# Designing an antibody Fv against adenine phosphoribosyltransferase

Target, adenine phosphoribosyltransferase: MPLSELEQHIRCIPDFPKPGILFRDMTPLLHDRFRDTIDAVIALFSVEEWQGIDAIVGVESRGFILAGGLSYALDKGLLVVRKPGKLPPPHHTVSYALEYGQDSLQMSSNFTPQRVLIADDVLATGGTLRATCELCERCGHTVVGTATLINLAGLNDFMWNGLRNRALFTYGD

Starting Fv, numbered sequentially along each chain: VH: QVQLVQSGAEVKKPGASVKVSCKASGYNFAHYLMHWVRQAPGQGLEWMGYILPLNGETKYNEKFKGKATMTSDTSASTAYMELSSLRSDDTAVYYCARFPQYPFSNRVYWGQGTTVTVSS VL: DIVMTQSPSTLSASVGDRVTITCKASQSIDDDLAWYQQKPGKAPKLLISDATSLASGVPSRFSGSGSGTEFTLTISSLQPDDFATYFCQQDYSLPFTFGQGTKLEIK

Predicted complex (target, then binder):
């Protein structure tokens, strides 16, 4: 399915949550075109690239949706990254700065080293995605790719070890 | 590179109408709000409203309801603003603009402006 | 509608001067205020967003401060290119509204 046809299922809501903001509601895309969405993300990588990936990493909470779909469709393991207090030990923690305060992410450290692809819904400033990459490596994994539904271009110059994020849709400045 | 290119200057008589165009390039036209702003001679800026080309949804400043009609043609990546029943106090420069509409965005793109002169 | 009131209306200054322009909102707008520069025959140019955030490519001699109802644009050392008209704009609520402008003229 062409990405332009898929994009038509994103509902744009003016002035939400505040005046001047155009909110991109992806729930119609997820409800009506979920299989097509997963297939489109799969198509962002070659068969050879997928053969180099053992597991999909999903970031709490919306990242679980994309990661779960990819893990199922590709028959690959699913690793989860969660907020503090949600995972039992052993785990590793990474903290990162927010505009107001700090946030942290955790991942279980009881799995053998795997080559992983990180999936999330939106790449904005890149803080979450960068922290997740760092966390995966602390747990002994190798991050070999990242994928999102949306990239807010102009808000980031995200790269991890020479790898750029791949996204279905690019919006921004 | 985002660009907004407007139609040329217009001279009109009172009672006529005018339709200003704004051709967009360098971005996904349908998925961004397009705003219209006017500036009367020697005066400040006034926000007139916006259109979402994806579905034609509009929002008007109450001051311009009944005066301005905003439309778009997504196949041509062009927004339009029509002014009806022109009066001399409609004389102004009219801008299309793409204002920030994402979190953390701070880029504004303006058309070059279209001068509409209404005189007897 | 939120009324944005600028002062002064006209400001005469020399190259190298520090200048300050004030914008007052008729109600609190948090930090939802932008500053624009406009030269004759040209579209406005964004200088400051969210009261204090310098826009890309804007010289560091420009700065913004304030929150709530009172905001200030400062040019620390005036350059020849800075003689223009300056507007504040709130994006807190619709309709978006602008100040009436401050014309900065060469002395």
């Amino acid at each position: 399915m062409p990405l332009s046809e898929l994009e038509q299922h994103i509902r744009c809501i003016p002035d939400f949550p505040k005046p001047g903001i155009l909110f991109r509601d992806m729930t119609p895309l997820l409800h009506d075109r979920f299989r097509d969405t997963i297939d489109a993300v799969i198509a962002l990588f070659s068969v050879e690239e997928w053969q180099g990936i053992d597991a999909i990493v999903g970031v709490e909470s919306r990242g679980f949706i994309l990661a779960g779909g990819l893990s199922y469709a590709l028959d690959k393991g699913l690793l989860v990254v969660r907020k503090p207090g949600k995972l039992p030990p052993p785990h590793h923690t990474v903290s990162y700065a927010l505009e107001y305060g700090q946030d942290s992410l955790q991942m279980s450290s009881n799995f053998t080293p795997q080559r992983v692809l990180i999936a999330d819904d939106v790449l904005a400033t890149g803080g979450t995605l960068r922290a997740t990459c760092e966390l995966c490596e602390r747990c002994g994994h190798t991050v070999v790719g990242t994928a999102t539904l949306i990239n807010l271009a102009g808000l980031n110059d995200f790269m991890w070890n020479g790898l750029r994020n791949r996204a279905l849709f690019t919006y921004g400045d | 590179q985002v660009q907004l290119v407007q139609s040329g200057a217009e001279v009109k008589k009172p009672g006529a109408s005018v339709k200003v165009s704004c051709k967009a390039s360098g971005y996904n036209f349908a998925h961004y709000l397009m705003h219209w702003v006017r500036q009367a001679p020697g005066q400040g800026l006034e926000w007139m409203g916006y259109i979402l080309p994806l579905n034609g949804e509009t929002k008007y400043n109450e001051k311009f309801k009944g005066k301005a009609t905003m439309t778009s043609d997504t196949s041509a990546s062009t927004a339009y603003m029509e002014l009806s029943s022109l009066r001399s106090d409609d004389t102004a420069v009219y801008y299309c603009a793409r204002f920030p509409q994402y979190p953390f965005s701070n880029r504004v793109y303006w058309g070059q402006g279209t001068t509409v002169t209404v005189s007897s | 509608d939120i009324v944005m009131t600028q002062s002064p209306s006209t400001l005469s200054a020399s190259v190298g001067d520090r200048v300050t322009i004030t914008c007052k909102a008729s109600q609190s707008i948090d930090d939802d205020l932008a500053w624009y520069q406009q030269k004759p025959g040209k579209a406005p140019k964004l200088l400051i967003s969210d009261a204090t955030s310098l826009a890309s490519g804007v010289p560091s001699r420009f700065s913004g401060s304030g929150s709530g109802t009172e905001f200030t644009l400062t040019i620390s050392s005036l350059q020849p290119d800075d003689f223009a008209t300056y507007f504040c704009q709130q994006d807190y609520s619709l309709p978006f509204t602008f100040g009436q402008g401050t014309k900065l003229e060469i002395k």

Every structure and binding change here is a computed prediction, not a measurement.

## Light-chain CDR-L3 and heavy-chain CDR-H1

Trial 1. With the starting design as the reference, do light-chain S93→T and F96→L, both in CDR-L3, give a stronger binder, a weaker binder or no change?

Prediction: A weaker binder, so neither edit is kept. Position 93 only grazes target P19 with either side chain. F96 rests against P19, whereas the smaller leucine finds no lasting partner. That loss probably outweighs a new contact between heavy-chain F104 and target E99, though the two edits are not tested separately.

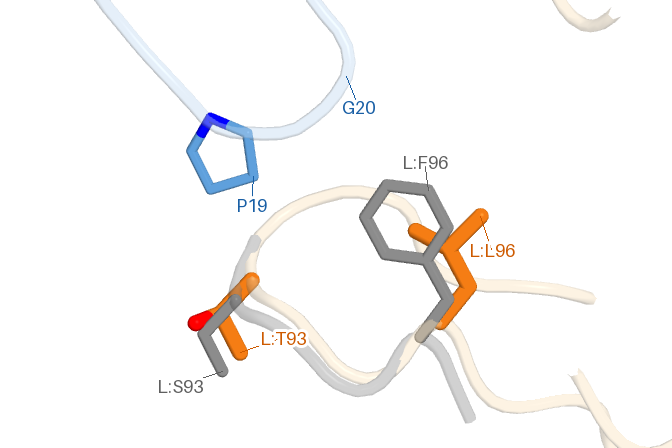
Light-chain S93→T and F96→L near target P19 and G20, with old side chains gray, new ones orange and target residues blue. In every panel, a dashed line is a polar contact in that particular model; the description keeps to bonds found in a majority of the models.

Trial 2. Is heavy-chain H31→R, in CDR-H1, affinity-enhancing, affinity-reducing or affinity-neutral?

Prediction: Affinity-enhancing, and this variant becomes the reference. Histidine lies against target E7 and Y171 and makes a backbone hydrogen bond to target R24. Arginine keeps all of these, adding a salt bridge to E7, hydrogen bonds to the target backbone at E7 and I10, and packing against C12. Its long reach and charged tip, rich in hydrogen-bond donors, seem to suit this patch, even as heavy-chain F104 loses touch with target T125.

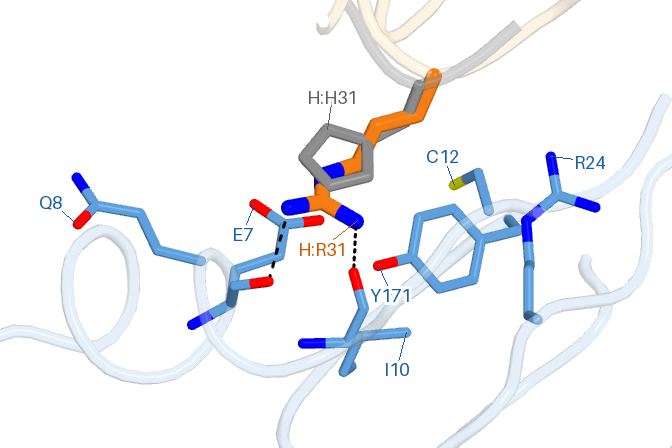
Heavy-chain H31→R among target E7, I10, C12, R24 and Y171.

## Around target P14, P19 and L22

Trial 3. Is heavy-chain L52→N, in CDR-H2, harmful or helpful to the complex?

Prediction: Very harmful, and L52 stays. Leucine nestles against target P14 and L22, both nonpolar. With asparagine the Fv cannot be placed reliably, so its contacts are unknown. A polar amide is plausibly a poor match for this hydrophobic surface.

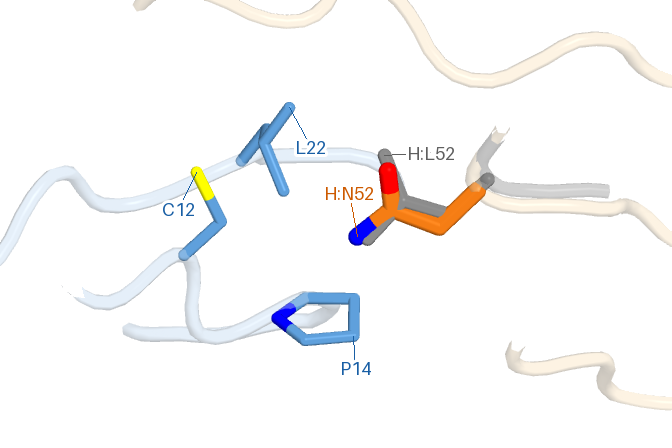
Heavy-chain L52→N beside target C12, P14 and L22.

Trial 4. Where do heavy-chain L33→D in CDR-H1 and light-chain S93→E together belong: stronger binder, weaker binder or no change?

Prediction: A much weaker binder, and both edits are dropped. L33 shares the target P14 and L22 patch, while S93 merely brushes target P19. The variant has no dependable binding geometry. Burying a charge at position 33 is the likelier cause, but the light-chain edit may contribute.

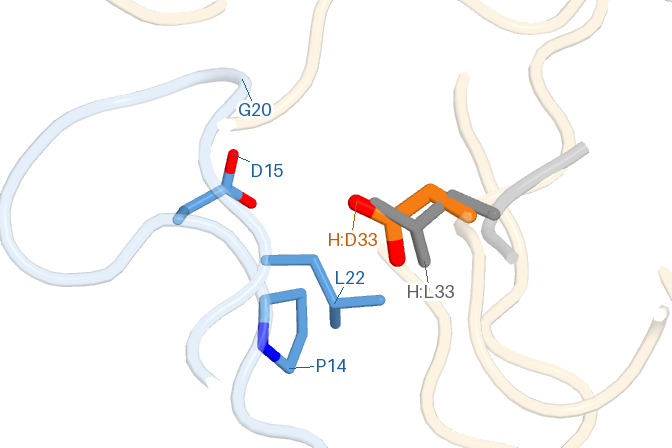
Heavy-chain L33→D beside target P14, D15, G20 and L22.

Trial 5. How would you categorise heavy-chain P100→A in CDR-H3 with light-chain S93→D: affinity-enhancing, affinity-reducing or affinity-neutral?

Prediction: Affinity-reducing, so the reference stands. Alanine loses proline's faint contact with target G20, and aspartate skims target P19 much as serine does. These small differences do not explain the decline.

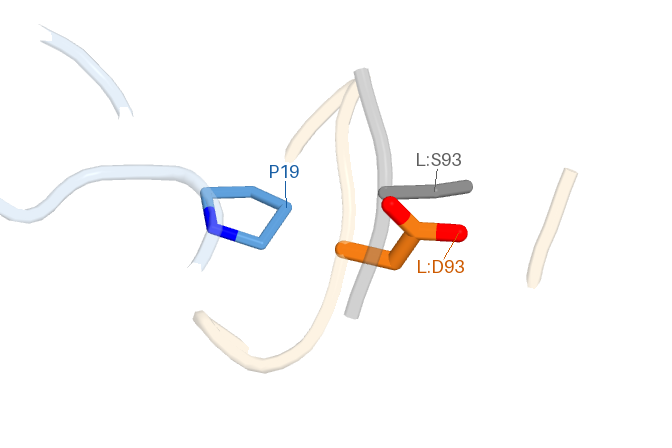
Light-chain S93→D near target P19.

## Target E7 and the C-terminus

Trial 6. Does heavy-chain R31→K harm or help the complex?

Prediction: It harms it, and R31 stays. Lysine still touches target E7 and keeps the backbone hydrogen bond to target R24. It loses the salt bridge, the bonds to the E7 and I10 backbone, and the packing against target C12 and Y171. Elsewhere, light-chain D31 gains a hydrogen bond to target Y100 but nears the like-charged target E99. Positive charge alone appears insufficient to replace arginine's branched guanidinium group.

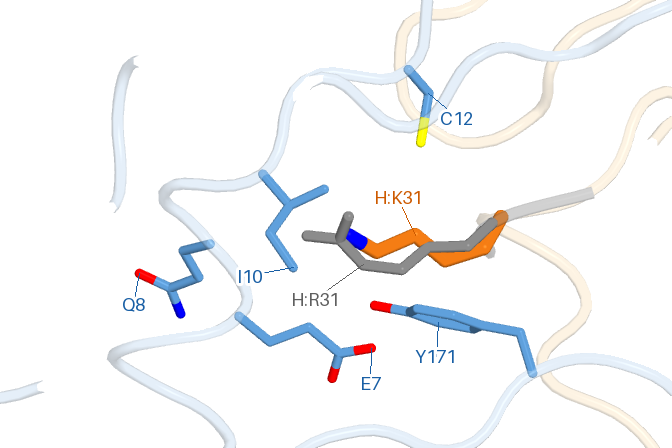
Heavy-chain R31→K among target E7, I10, C12 and Y171.

Trial 7. Does heavy-chain N106→D, in CDR-H3, give a stronger binder, a weaker binder or no change?

Prediction: Essentially no change, and the edit is not kept. Asparagine hardly reaches target D173, and aspartate sets a negative charge near that acidic residue. Any repulsion seems minor, perhaps because water screens it.

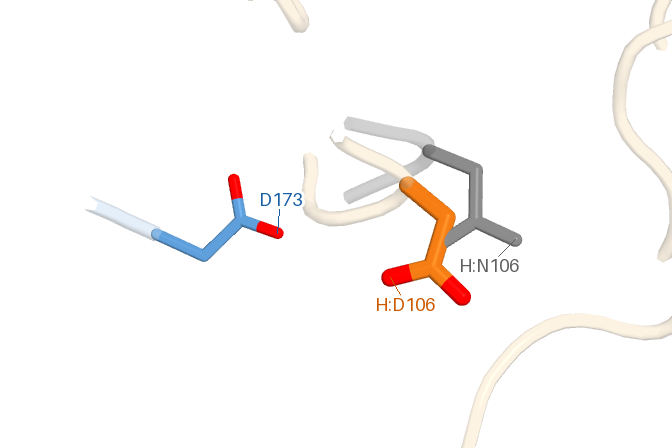
Heavy-chain N106→D near target D173.

Trial 8. Is heavy-chain R107→K, in CDR-H3, affinity-enhancing, affinity-reducing or affinity-neutral?

Prediction: Affinity-neutral, so R107 remains. Both side chains lie against target D173, but only arginine forms a salt bridge with it. Light-chain D31 again approaches target E99. The swap that hurts at heavy-chain position 31 is tolerated here, suggesting that this salt bridge contributes little.

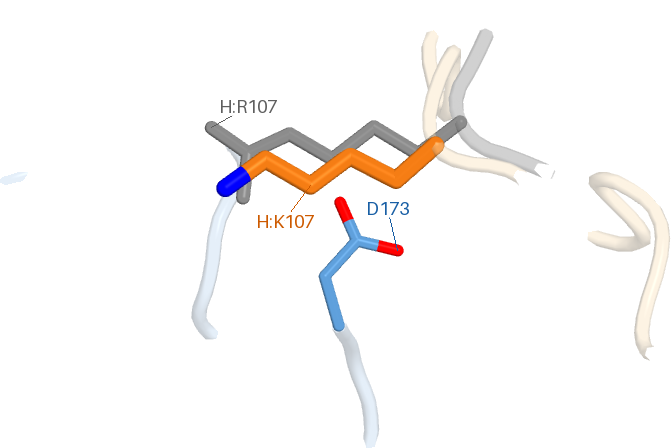
Heavy-chain R107→K near target D173.

## The target segment from P14 to L22

Trial 9. Is heavy-chain Y50→P, in CDR-H2, harmful or helpful to the complex?

Prediction: Neither; it is roughly neutral, and Y50 stays. Tyrosine covers target P14 and D15 and hydrogen-bonds to D15. Proline makes no persistent contact, and heavy-chain L52 also leaves P14. New packing, by heavy-chain F104 against target E99 and light-chain F96 against target G20, may compensate.

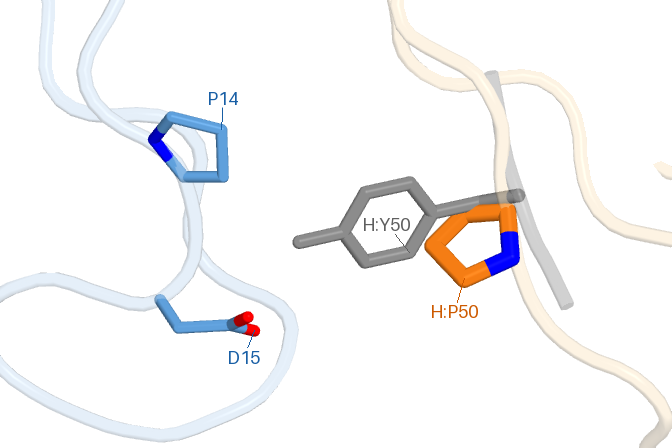
Heavy-chain Y50→P beside target P14 and D15.

Trial 10. Which bin fits heavy-chain P100→L: stronger binder, weaker binder or no change?

Prediction: Weaker binder, so the edit is dropped. Proline only brushes target G20, and leucine has no stable partner. The larger changes lie further along the loop: heavy-chain Q101 loses its packing and backbone-to-backbone hydrogen bond with target L22, and heavy-chain S105 loses its hydrogen bond to target D173. Leucine may shift CDR-H3 enough to misalign these neighbours.

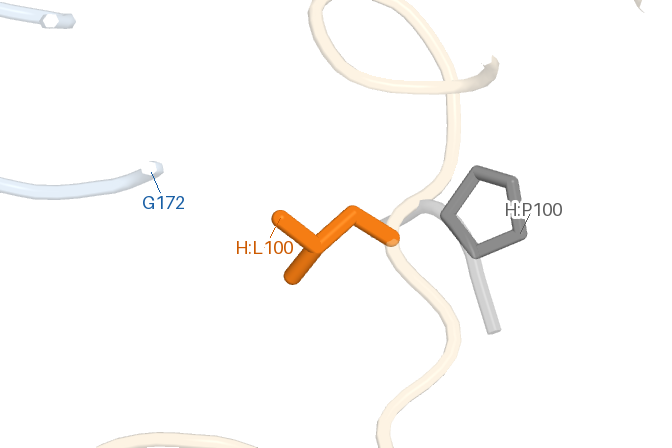
Heavy-chain P100→L with target G172.

Trial 11. Together, are heavy-chain L52→Y and P100→V affinity-enhancing, affinity-reducing or affinity-neutral?

Prediction: Strongly affinity-reducing, and neither is kept. In the reference, L52 sits against target P14 and L22, and P100 grazes target G20. No trustworthy arrangement emerges for the variant. Tyrosine may be too bulky or polar for leucine's place, and valine may disturb CDR-H3, but their effects cannot be separated.

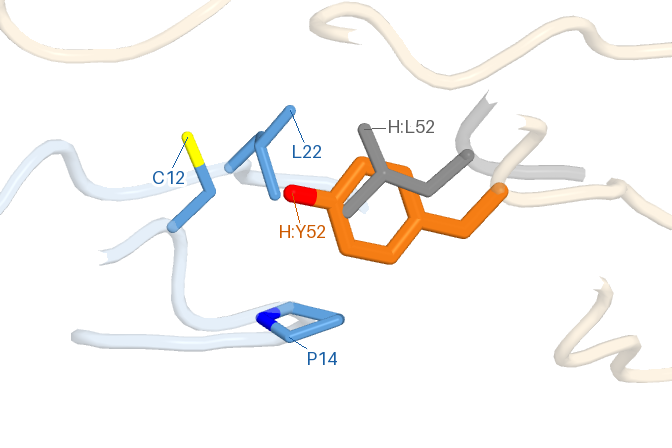
Heavy-chain L52→Y beside target C12, P14 and L22.

Trial 12. Do light-chain D32→Q in CDR-L1 and L94→N in CDR-L3 harm or help the complex?

Prediction: Neither; the pair is roughly neutral, and the reference stands. Glutamine turns the salt bridge with target K18 into a hydrogen bond. Asparagine hydrogen-bonds to target D15, where leucine only skims D15 and P19. Heavy-chain F104 also meets target T125, and light-chain F96 meets target G20. These gains may balance the lost charge pair.

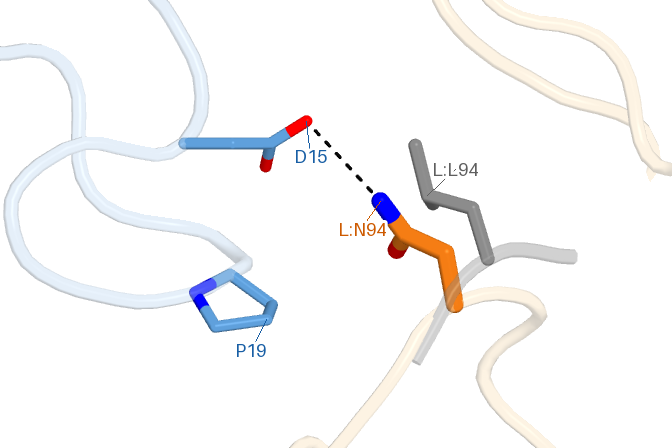
Light-chain L94→N beside target D15 and P19.

Trial 13. Do heavy-chain N28→T and L33→W, both in CDR-H1, give a stronger binder, a weaker binder or no change?

Prediction: A much weaker binder, so both are discarded. N28 hydrogen-bonds to target E7, and L33 fits against target P14 and L22. The variant's placement is too uncertain to assign contacts. Tryptophan could overcrowd a site suited to leucine, although the edit at position 28 may also matter.

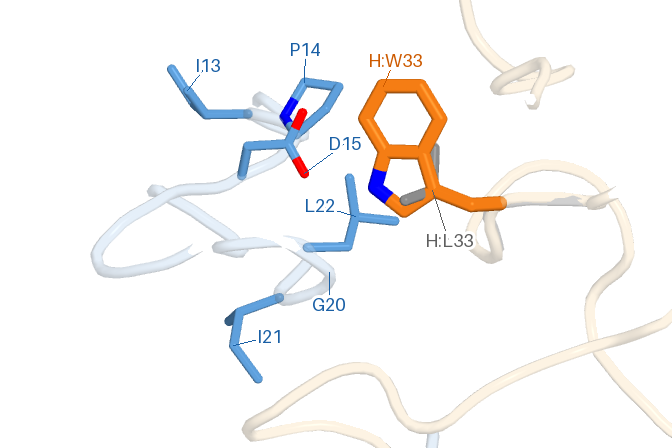
Heavy-chain L33→W, laid onto the reference's pose, near target P14, D15, G20 and L22.

## The middle of CDR-H3

Trial 14. How would you categorise heavy-chain Y102→E: affinity-enhancing, affinity-reducing or affinity-neutral?

Prediction: Affinity-enhancing, and E102 joins R31 in the reference. Before the edit, tyrosine lies against target L155 and G172 and hydrogen-bonds to target D173. Glutamate instead forms a salt bridge with target R24 and rests against target L152. Heavy-chain F104 gains contact with target E99, while heavy-chain S105 lets go of D173. Pairing a carboxylate with R24 seems worth more than those C-terminal hydrogen bonds.

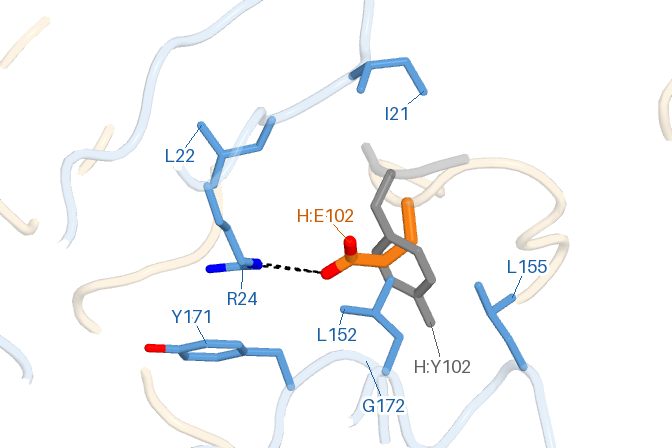
Heavy-chain Y102→E among target R24, L152, L155 and G172.

Trial 15. Is heavy-chain P103→I harmful or helpful to the complex?

Prediction: Neither; it is roughly neutral, and P103 stays. Proline lightly touches target I21 and L155, whereas isoleucine settles against target P17 and I21. The contacts do not explain why this extra hydrophobic packing brings no gain.

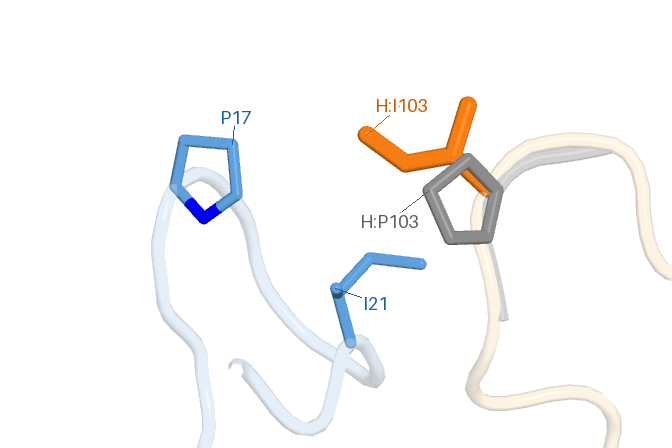
Heavy-chain P103→I beside target P17 and I21.

## Target E7 and the loop around P19

Trial 16. Which bin fits heavy-chain R31→N: stronger binder, weaker binder or no change?

Prediction: Weaker binder, so R31 is retained. Of arginine's contacts with target E7, I10, C12, R24 and Y171, asparagine keeps only Y171. Heavy-chain N28, L33 and L52 also lose contact with target E7, L22 and C12, respectively. Like histidine and lysine, asparagine apparently cannot match arginine's combination of reach, charge and hydrogen bonding.

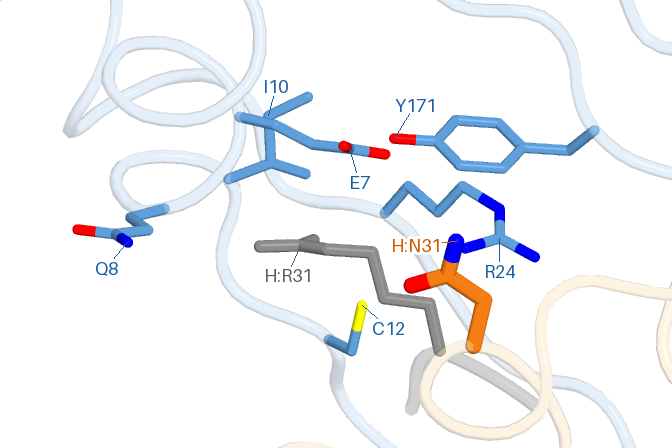
Heavy-chain R31→N among target E7, I10, C12, R24 and Y171.

Trial 17. Together, are heavy-chain P100→R and light-chain L94→F affinity-enhancing, affinity-reducing or affinity-neutral?

Prediction: Affinity-enhancing, and both edits enter the reference. Phenylalanine presses against target D15 and P19, which leucine only grazes. Arginine trades proline's slight touch on target G20 for a place near the like-charged target K18. Heavy-chain L33 and R107 gain packing with target G20 and G154, respectively, while heavy-chain L52 and Q101 lose theirs with target C12 and L22. Unlike in trial 10, Q101 keeps its backbone hydrogen bond. The broader aromatic side chain is a plausible source of the gain, but neither edit is tested alone.

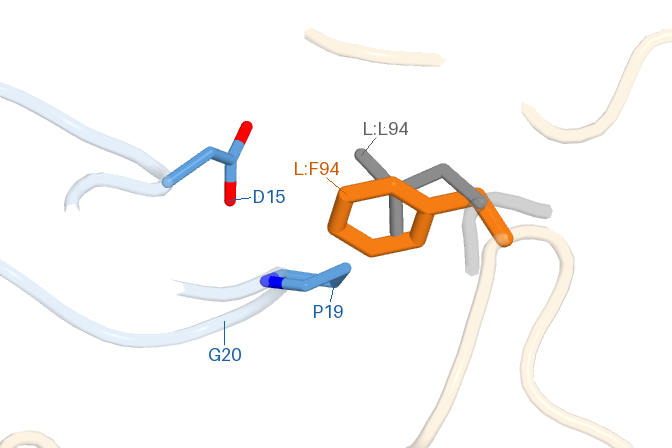
Light-chain L94→F beside target D15, P19 and G20.

## The whole interface

The best design carries heavy-chain H31→R, P100→R and Y102→E with light-chain L94→F. It is predicted to bind far better than the starting Fv, and its interface is modelled with confidence.

Final Fv: VH: QVQLVQSGAEVKKPGASVKVSCKASGYNFARYLMHWVRQAPGQGLEWMGYILPLNGETKYNEKFKGKATMTSDTSASTAYMELSSLRSDDTAVYYCARFRQEPFSNRVYWGQGTTVTVSS VL: DIVMTQSPSTLSASVGDRVTITCKASQSIDDDLAWYQQKPGKAPKLLISDATSLASGVPSRFSGSGSGTEFTLTISSLQPDDFATYFCQQDYSFPFTFGQGTKLEIK

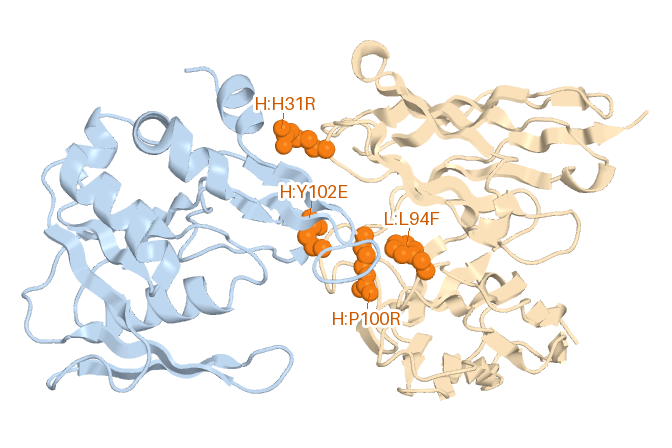
The final complex, with the target pale blue, the binder pale orange and side chains that differ from the start as orange spheres.

The predictions favor two charged anchors on the heavy chain, each supported by an edit made alone. Arginine at 31 engages target E7 and the nearby backbone, and glutamate at 102 pairs with target R24. They also favor leucine at heavy-chain 33 and 52, against target P14 and L22, and a CDR-H3 shape that keeps Q101 bonded to the L22 backbone. Phenylalanine at light-chain 94 and 96 appears to suit target P19, although both findings come from paired edits, and F94 is favored only in combination with heavy-chain R100.

The predictions argue against histidine, lysine or asparagine at heavy-chain 31 and leucine at heavy-chain 100. Every variant with a polar, charged or bulky replacement at heavy-chain 33 or 52 fares far worse, though only L52→N is tested alone. Heavy-chain 50, 103, 106 and 107 look more forgiving, with little predicted change in binding for the edits tried.